Nanobody variants against Legionella jordanis CbpM

The starting design was a 116-residue nanobody (VHH) that sat against a helical surface of the putative chaperone-modulator protein CbpM from Legionella jordanis, using all three CDR loops and part of its framework. All structures and outcomes described here were model predictions, and none came from an experiment.

Target sequence: MTRENKESGVLEGEDFFYLSLQQVSCSFGVSEKIIFDILDEGIVETQFNENKELQFDSEAIGRIRMVLRLHQDLGVNFPGAALALQLLQEIERLENLLSQK

Starting nanobody: EVQLQASGGGLVQAGGSLRLSCAASRSISIGNFNGWYRQAPGKQRELVASILLPDFFYYPDSVKGRFAISRDNAENTVYLQMNSLKPEDTAVYYCNTIDSSGREFWGQGTQVTVSS

In silico complex, binder last:
Amino acid sequence: MTRENKESGVLEGEDFFYLSLQQVSCSFGVSEKIIFDILDEGIVETQFNENKELQFDSEAIGRIRMVLRLHQDLGVNFPGAALALQLLQEIERLENLLSQK
Amino acid sequence: EVQLQASGGGLVQAGGSLRLSCAASRSISIGNFNGWYRQAPGKQRELVASILLPDFFYYPDSVKGRFAISRDNAENTVYLQMNSLKPEDTAVYYCNTIDSSGREFWGQGTQVTVSS
């Protein structure tokens, strides 16, 4: 099963895309080294295209966006932002379990 | 497609107060990050208040003690209470949400004008 099937569910192309490392760097206005520093915190599974180049789906981009928001706007260092992201995910998981019937 | 609706702006004298509201459409939960930003003519957009779930608040020094952000999850609405307003607070105010999937949404903006 290719990731293209998951990413091609939105026909207008707004949410169906992969970005390269350079595109993520340019999109967020940060160096590629900063993106690697964020990835080193283990917030997303790395993915590669057919040419074995790093690619980022919408989930990875969203998680990177949150880390950068916490870092740039709130002054949280990258390890703290990654921890916050993991805790937010755990809160969501627990809230879903509590809402089950 | 209006996904976040900011309202409550207006003209107010220095020292006065305003309360802004940001109502999210039913198709969006106000998410893990909720913030208010402002942009004055010729300036860059800047954060003035945020909530990170569960209730971690952040304010820059320029508004700390004067502005307060709050959230009502049942009404899917985020608020900004602005007190002791100054002419330099004059700007278009925008609300922002980043949901649990990391998708970002912005409101249209509401003008706040503080006269001396």

Numbering runs sequentially along each chain, without an antibody scheme. In CDR1, Phe33 lay against target Met66, Arg69 and Leu74. In CDR2, Leu52 and Leu53 met target Leu88, and Tyr58 met target Leu74. Framework Tyr37 hydrogen-bonded to target Arg69 and Asp73, with framework Leu47 resting against the latter. In CDR3, Asn96 hydrogen-bonded to target Arg69, Ile98 lay across target Arg65, Met66 and Arg69, and the Gly102 backbone hydrogen-bonded to target Arg65. Binder Glu104 also touched that arginine and formed a salt bridge with target Arg69.

Each variant was made from, and compared with, the parent sequence, meaning the best design up to that point. All substitutions were in the binder.

1. Leu52Thr + Leu53Ile + Tyr58His + Gly102Pro ranked far lower than the starting design and was dropped. It could not be placed reliably on the target, so its contacts were unknown. The substitutions altered the hydrophobic side chains facing target Leu88 and Leu74 and put a rigid proline where the backbone had bonded to target Arg65. Their effects could not be separated.

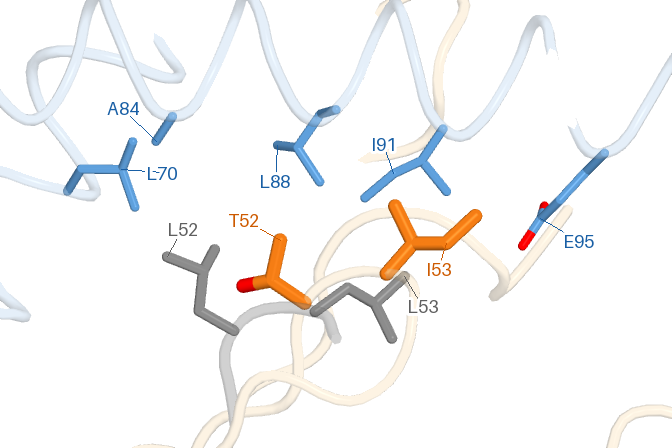
Leu53Ile and Leu52Thr, with old side chains in gray, new ones in orange, and target residues including Leu70, Leu88 and Ile91 in blue. Only one of the repeated predictions is pictured each time, with dashes for its possible hydrogen bonds; the text follows the consensus of the predictions, so the two can differ.

2. Asn96Asp underperformed by a wide margin in silico and gave no dependable binding pose. The asparagine had hydrogen-bonded to target Arg69, so a negative charge might have seemed a natural fit. One possible explanation was that a carboxylate costs more to strip of water than a neutral amide does.

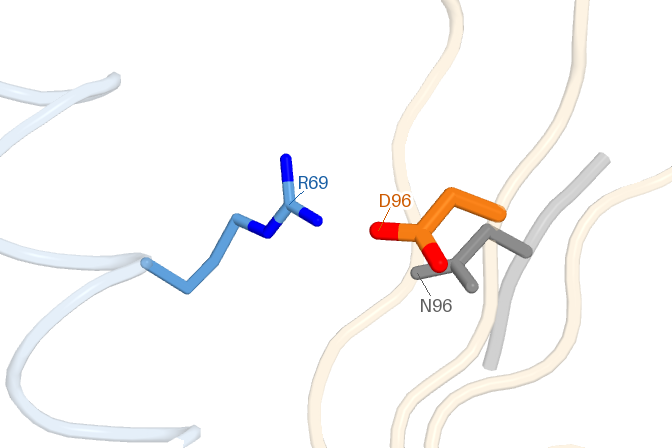
Asn96Asp beside target Arg69.

3. Phe33Leu + Leu53Phe + Pro54Asp + Asn96His was far inferior by the score, and its position on the target was uncertain. It changed the side chains that had met target Met66, Arg69, Leu74 and Leu88, along with a proline that had no consistent contact. Losing binder Asn96 was a plausible cause, given variant 2, but was not isolated here.

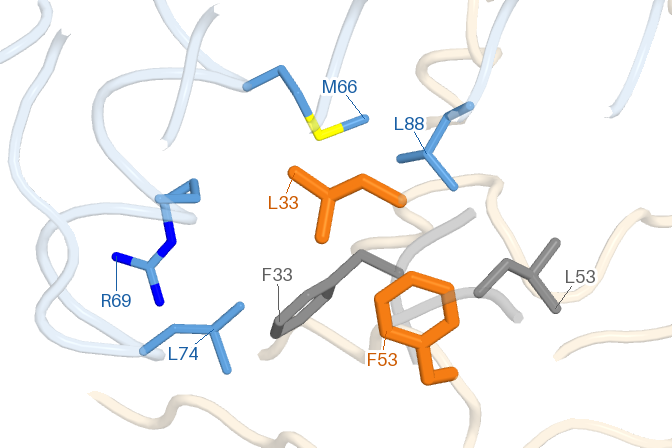
Phe33Leu and Leu53Phe with target Met66, Arg69, Leu74 and Leu88.

4. Phe33Ile + Tyr58Asn ranked higher and became the parent sequence. Ile33 kept the ring's former partners and also reached target Leu70. Asn58 stayed against target Leu74 while its amide hydrogen-bonded to the backbone of target Asp73. Elsewhere, binder Ser29 gained a hydrogen bond to target Glu95, and binder Ser50 met target Asp73 and Leu74. Replacing both aromatic side chains with smaller ones may have let the nanobody settle closer.

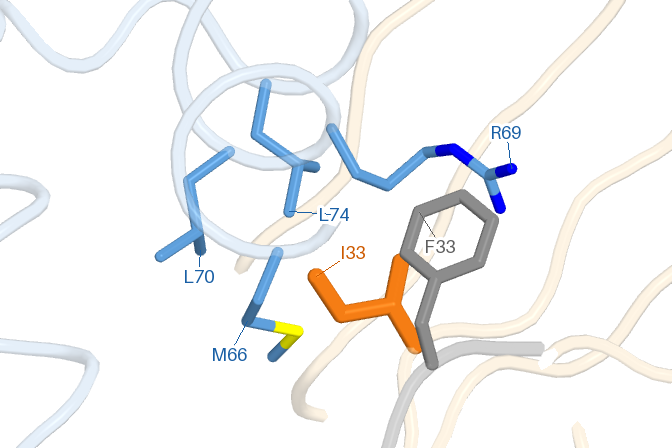
Phe33Ile among target Met66, Arg69, Leu70 and Leu74.

5. With Ser100Val, the nanobody was predicted to bind more tightly, and the substitution was kept. Serine had touched target Leu88 and Gln89, hydrogen-bonding to target Glu92 and, through its backbone, to Gln89. Valine gave up those bonds and lay against all three residues, while binder Ser50 lost contact with target Asp73. Covering the leucine and the carbon stems of its polar neighbours was apparently worth more than the hydrogen bonds.

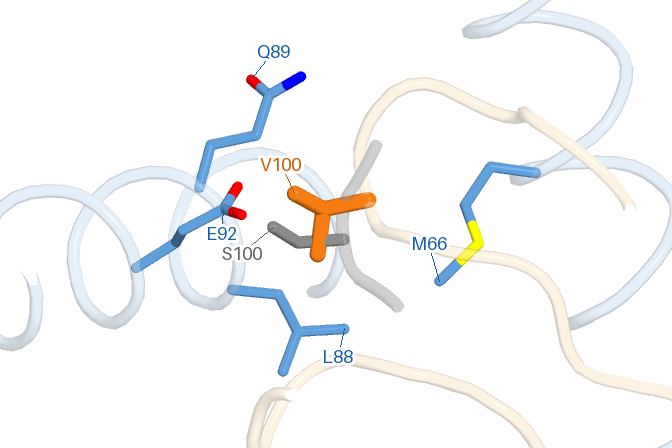
Ser100Val with target Met66, Leu88, Gln89 and Glu92.

6. Gly31Ala outperformed the parent sequence in silico and was carried forward. Glycine had only grazed target Met66 and Leu88, whereas alanine rested against Leu88. Neighbouring binder Ile30 gained contact with target Ile91 and a backbone hydrogen bond to target Glu95, and binder Tyr37 leaned against target Asp73. The methyl group probably filled a small hydrophobic gap and may have steadied CDR1.

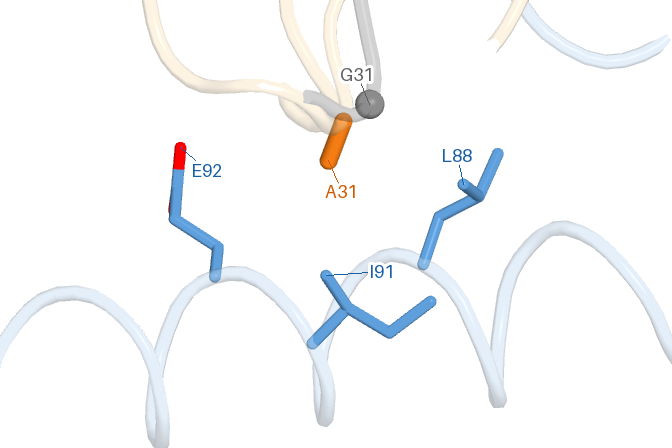
Gly31Ala near target Leu88, Ile91 and Glu92.

7. Phe56Tyr + Asp99Asn ranked about level with the parent sequence and was not adopted. Tyr56 kept the contacts with target Leu74 and Val76 and added a hydrogen bond to the Leu74 backbone, while binder Asn58 gained contact with target Asp73. Position 99 only brushed target Met66 in either form. The added interactions brought no evident benefit.

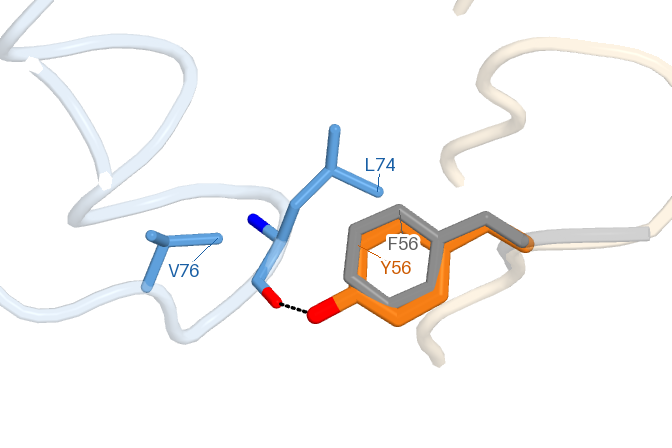
Phe56Tyr beside target Leu74 and Val76.

8. Gly102Asp was predicted to bind much more weakly. Aspartate replaced the backbone hydrogen bond to target Arg65 with salt bridges to target Arg65 and Arg69, and also touched target Gly62 and Met66. However, binder Ile33 lost target Arg69 and Leu74, and binder Tyr37 lost its hydrogen bond to target Asp73. Making room for a side chain seemed to disturb the centre of the interface, despite the matching charges.

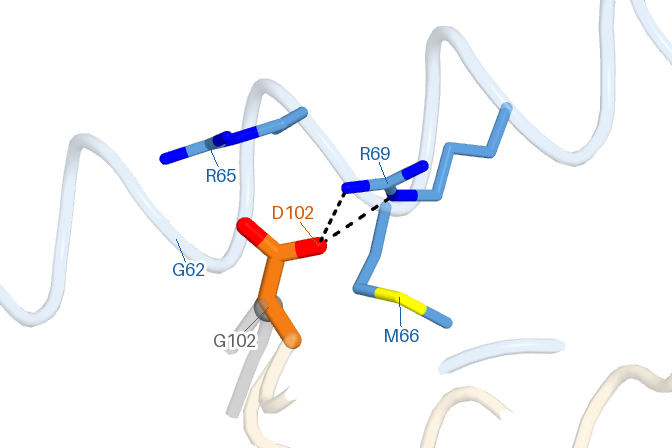
Gly102Asp with target Gly62, Arg65, Met66 and Arg69.

9. Ser29His + Ala31Trp ranked far lower. His29 lost the serine's hydrogen bond to target Glu95. Trp31 reached target Leu88 and Ile91 and bonded to Glu95 itself, but binder Ile30 lost both its contact with Ile91 and its backbone bond to Glu95. The bulky indole may have displaced the loop, although the histidine could have contributed too.

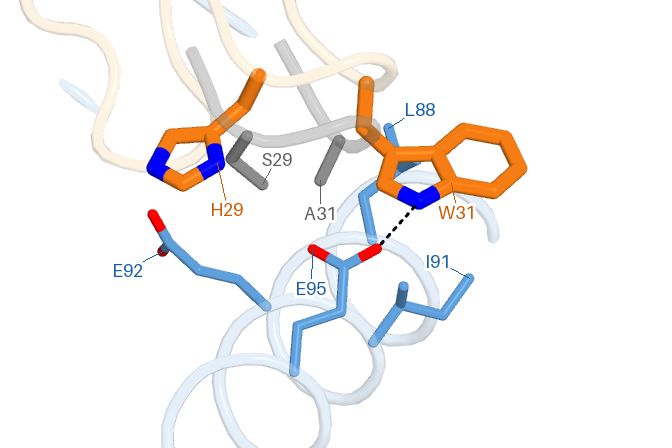
Ala31Trp and Ser29His with target Leu88, Ile91, Glu92 and Glu95.

10. Ile33Leu + Phe56Ile + Asp99Asn + Glu104Asp was superior by the score and became the parent sequence. Leu33 retained target Arg69, Leu70 and Leu74 but not Met66, and Ile56 retained target Leu74 but not Val76. Asn99 remained marginal, and the shorter Asp104 kept the salt bridge to target Arg69 while losing the one to target Arg65. Binder Ser50 exchanged its contact with target Leu74 for a hydrogen bond to the target Asp73 backbone, and binder Leu53 gained contact with target Leu88. Better seating of CDR2 might have explained the gain, which could not be assigned to any one substitution.

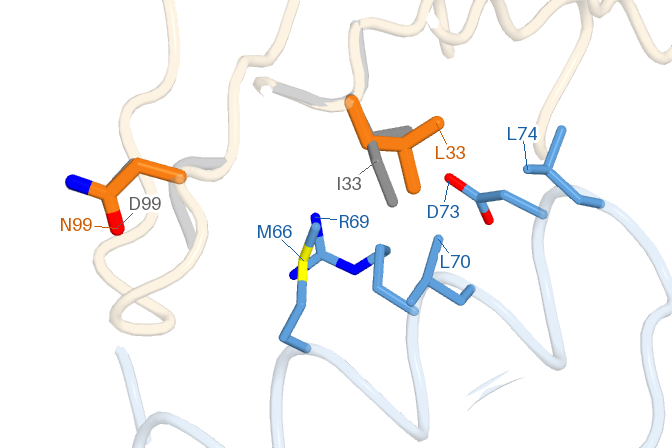
Ile33Leu and Asp99Asn with target Met66, Arg69, Leu70, Asp73 and Leu74.

11. Ser50Lys underperformed in silico. Lysine formed a salt bridge with target Asp73 and touched target Leu74, but the serine's bond to the Asp73 backbone disappeared. Binder Leu33 also lost target Leu70 and Leu74, and binder Ile56 lost Leu74, suggesting that the long side chain had pried open the nearby hydrophobic contacts.

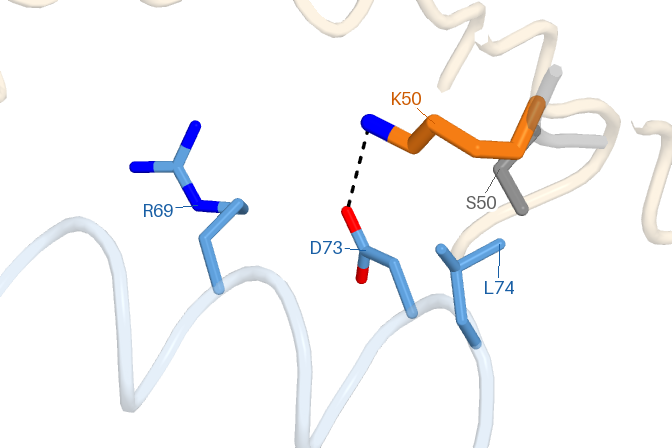
Ser50Lys near target Arg69, Asp73 and Leu74.

12. Arg103Pro was far inferior by the score. Neither residue made a lasting target contact, yet binder Asn96 lost its hydrogen bond to target Arg69. Binder Leu33 and Leu53 lost target Leu70 and Ile91 respectively, though binder Ala31 gained Ile91. Proline restricts the backbone and lacks an amide hydrogen, so it probably acted by reshaping CDR3.

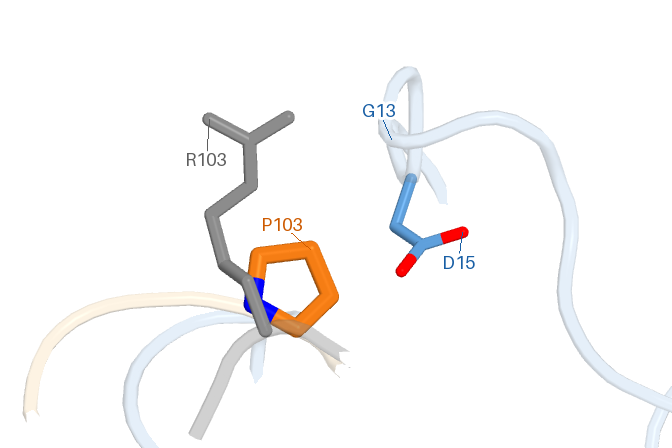
Arg103Pro, with the old binder laid onto the new pose and target Gly13 and Asp15 drawn.

13. Arg103Asn left the ranking essentially unchanged, and the parent sequence was retained. Asparagine, like arginine, made no consistent contact with the target. This suggested that the trouble in variant 12 had come from proline itself rather than from removing the positive charge.

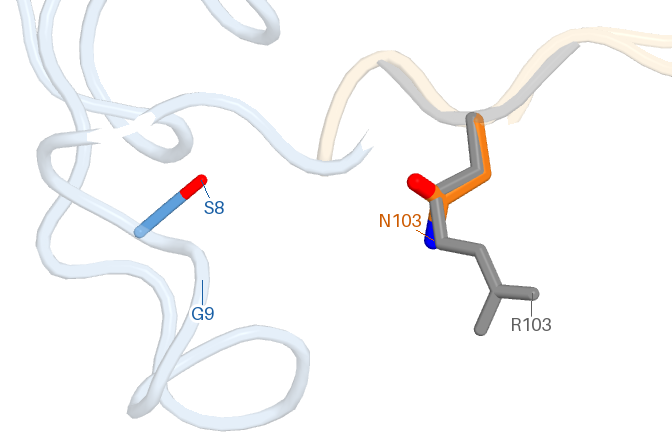
Arg103Asn with target Ser8 and Gly9.

14. For Ser50Tyr + Gly102Gln, predicted binding was much weaker. Tyr50 lay against target Asp73 and Leu74 without the serine's hydrogen bond, and Gln102 merely skimmed target Gly62 and Arg65 without the glycine's. Binder Asn99 gained a bond to target Glu92, but binder Leu33, Ile56 and Asn58 lost their respective links to target Leu70, Leu74 and the Asp73 backbone. Added bulk at either position could have unseated the interface.

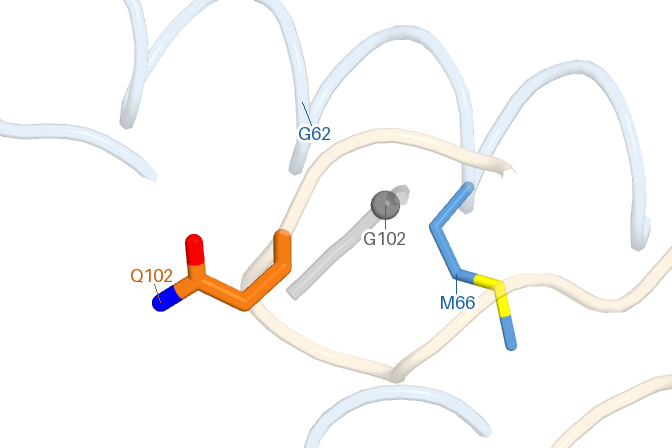
Gly102Gln near target Gly62 and Met66.

15. Leu33Phe + Val100Ser, which restored two starting residues, ranked far lower. Phe33 added contacts with target Met66 and Asp73, while Ser100 regained hydrogen bonds to target Gln89 and Glu92 but left target Leu88. Binder Tyr37 and Asp104 gained polar links to the target arginines, yet binder Ser50, Leu52 and Leu53 each lost an interaction. The gains apparently did not make up for looser contact along CDR2 and at target Leu88.

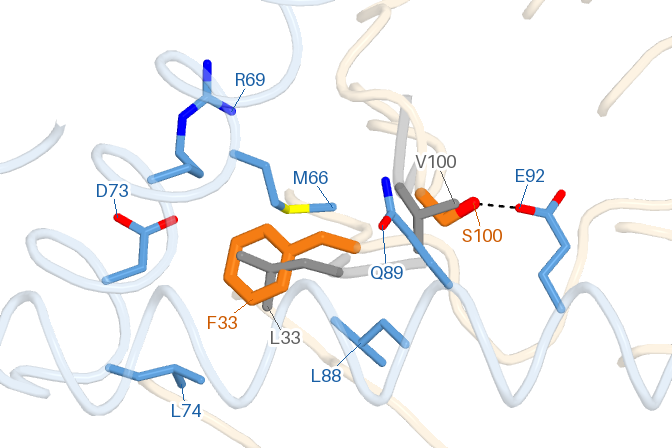
Leu33Phe and Val100Ser with target residues including Met66, Arg69, Leu74, Leu88 and Glu92.

16. Leu33Phe + Asp104Gln underperformed heavily in silico. Phe33 reached target Met66 and Asp73 but lost target Leu74, and neutral Gln104 reduced the salt bridge with target Arg69 to a hydrogen bond. Binder Tyr37 gained a bond to that arginine, while binder Ile30 lost target Ile91. As in variant 15, binder Ser50 lost its bond to target Asp73 and binder Leu52 lost target Leu74, which implicated the shared phenylalanine without isolating it.

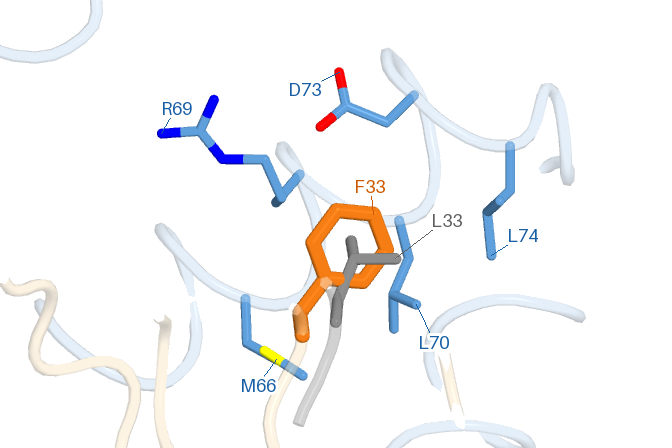
Leu33Phe among target Met66, Arg69, Leu70, Asp73 and Leu74.

17. Ile30Leu + Arg103Asn was comparable by the score and was not kept. Leu30 preserved the backbone hydrogen bond and contact with target Glu95 but lost target Ile91. Asn103 again had no regular partner, and binder Val100 picked up target Leu85. The backbone bond at position 30 may have mattered more than the side chain's branching.

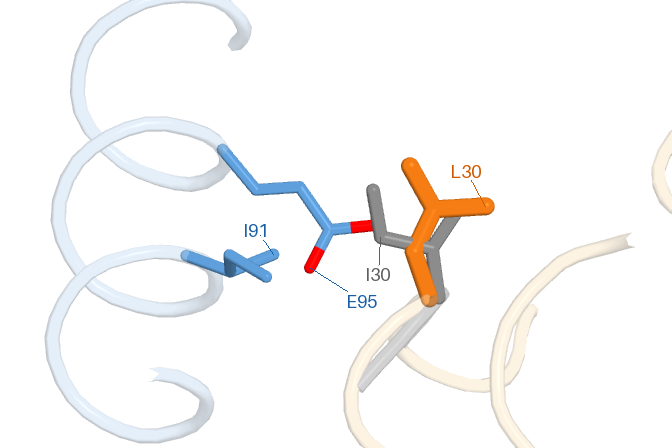
Ile30Leu beside target Ile91 and Glu95.

18. Ser29Glu + Ser50Pro + Asn96Gly + Arg103Thr ranked far lower and yielded no trustworthy model of the complex. It removed the side chains that had hydrogen-bonded to target Glu95, Asp73 and Arg69. Charge repulsion from Glu95, proline strain in CDR2 and the loss of binder Asn96 were all possible causes.

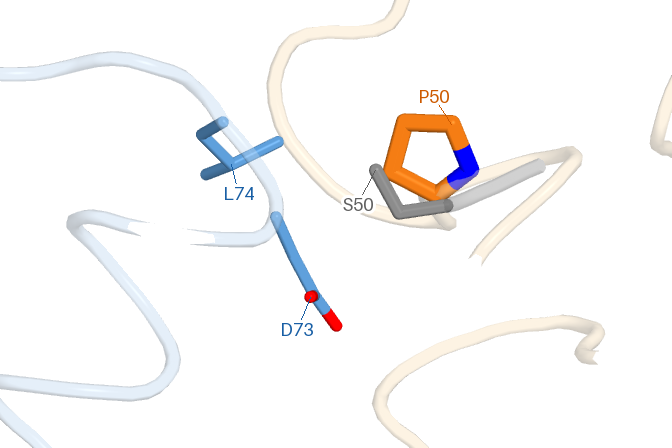
Ser50Pro near target Asp73 and Leu74, with the variant laid onto the earlier design's pose.

19. Gly102Ser was predicted to bind far more weakly. The backbone hydrogen bond to target Arg65 gave way to a glancing contact, although binder Asn99 gained a bond to target Glu92. Since every variant replacing this glycine had fared badly, the loop probably needed a conformation or a close approach that even a small side chain hindered.

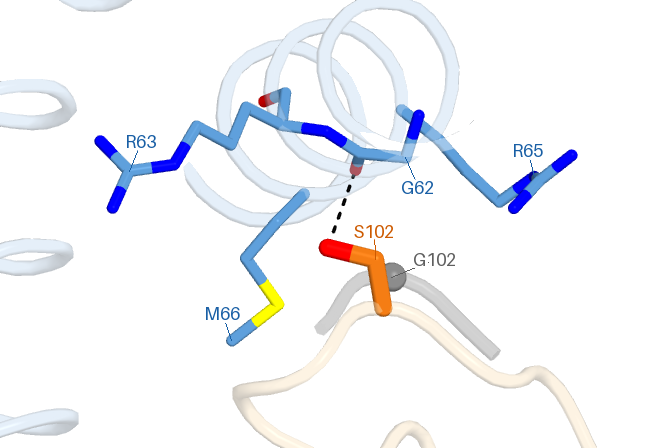
Gly102Ser with target Gly62, Arg63, Arg65 and Met66.

The best design overall was variant 10, which ranked far higher than the starting design and had a confidently predicted interface. Built through variants 4, 5, 6 and 10, it differed from the start by Gly31Ala + Phe33Leu + Phe56Ile + Tyr58Asn + Asp99Asn + Ser100Val + Glu104Asp.

Final nanobody: EVQLQASGGGLVQAGGSLRLSCAASRSISIANLNGWYRQAPGKQRELVASILLPDIFNYPDSVKGRFAISRDNAENTVYLQMNSLKPEDTAVYYCNTINVSGRDFWGQGTQVTVSS

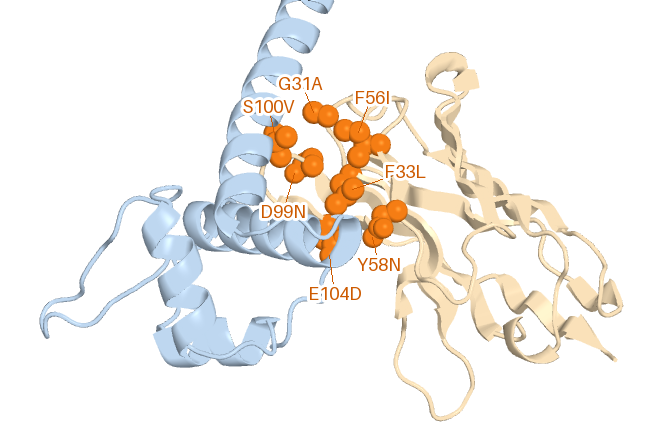
The whole final complex, with the target in pale blue, the binder in pale orange and side chains that differ from the start as orange spheres.

Against CbpM, the predictions favored modestly sized aliphatic side chains over the hydrophobic parts of the helices. Binder Leu33, Leu52 and Ile56 covered the region around target Leu70 and Leu74, while binder Ile30, Ala31, Leu52, Leu53 and Val100 covered that around target Leu88 and Ile91. Ala31 and Val100 each improved the ranking as single substitutions. Around this core, the favored design placed hydrogen-bonding groups: binder Ser29 and the Ile30 backbone toward target Glu95, and binder Tyr37, Ser50 and Asn58 toward target Asp73. Target Arg65 and Arg69 were best met by a CDR3 with neutral Asn96, hydrophobic Ile98, Gly102 and an acidic residue at 104.

The predictions disfavored replacing binder Asn96 or Gly102, lengthening Ser50, or putting proline at 103, where asparagine was tolerated. Aromatic residues at binder positions 31 and 33 also looked unfavorable, though they were only assessed alongside other substitutions. New salt bridges did not pay when they came at the cost of existing hydrophobic contacts and backbone hydrogen bonds.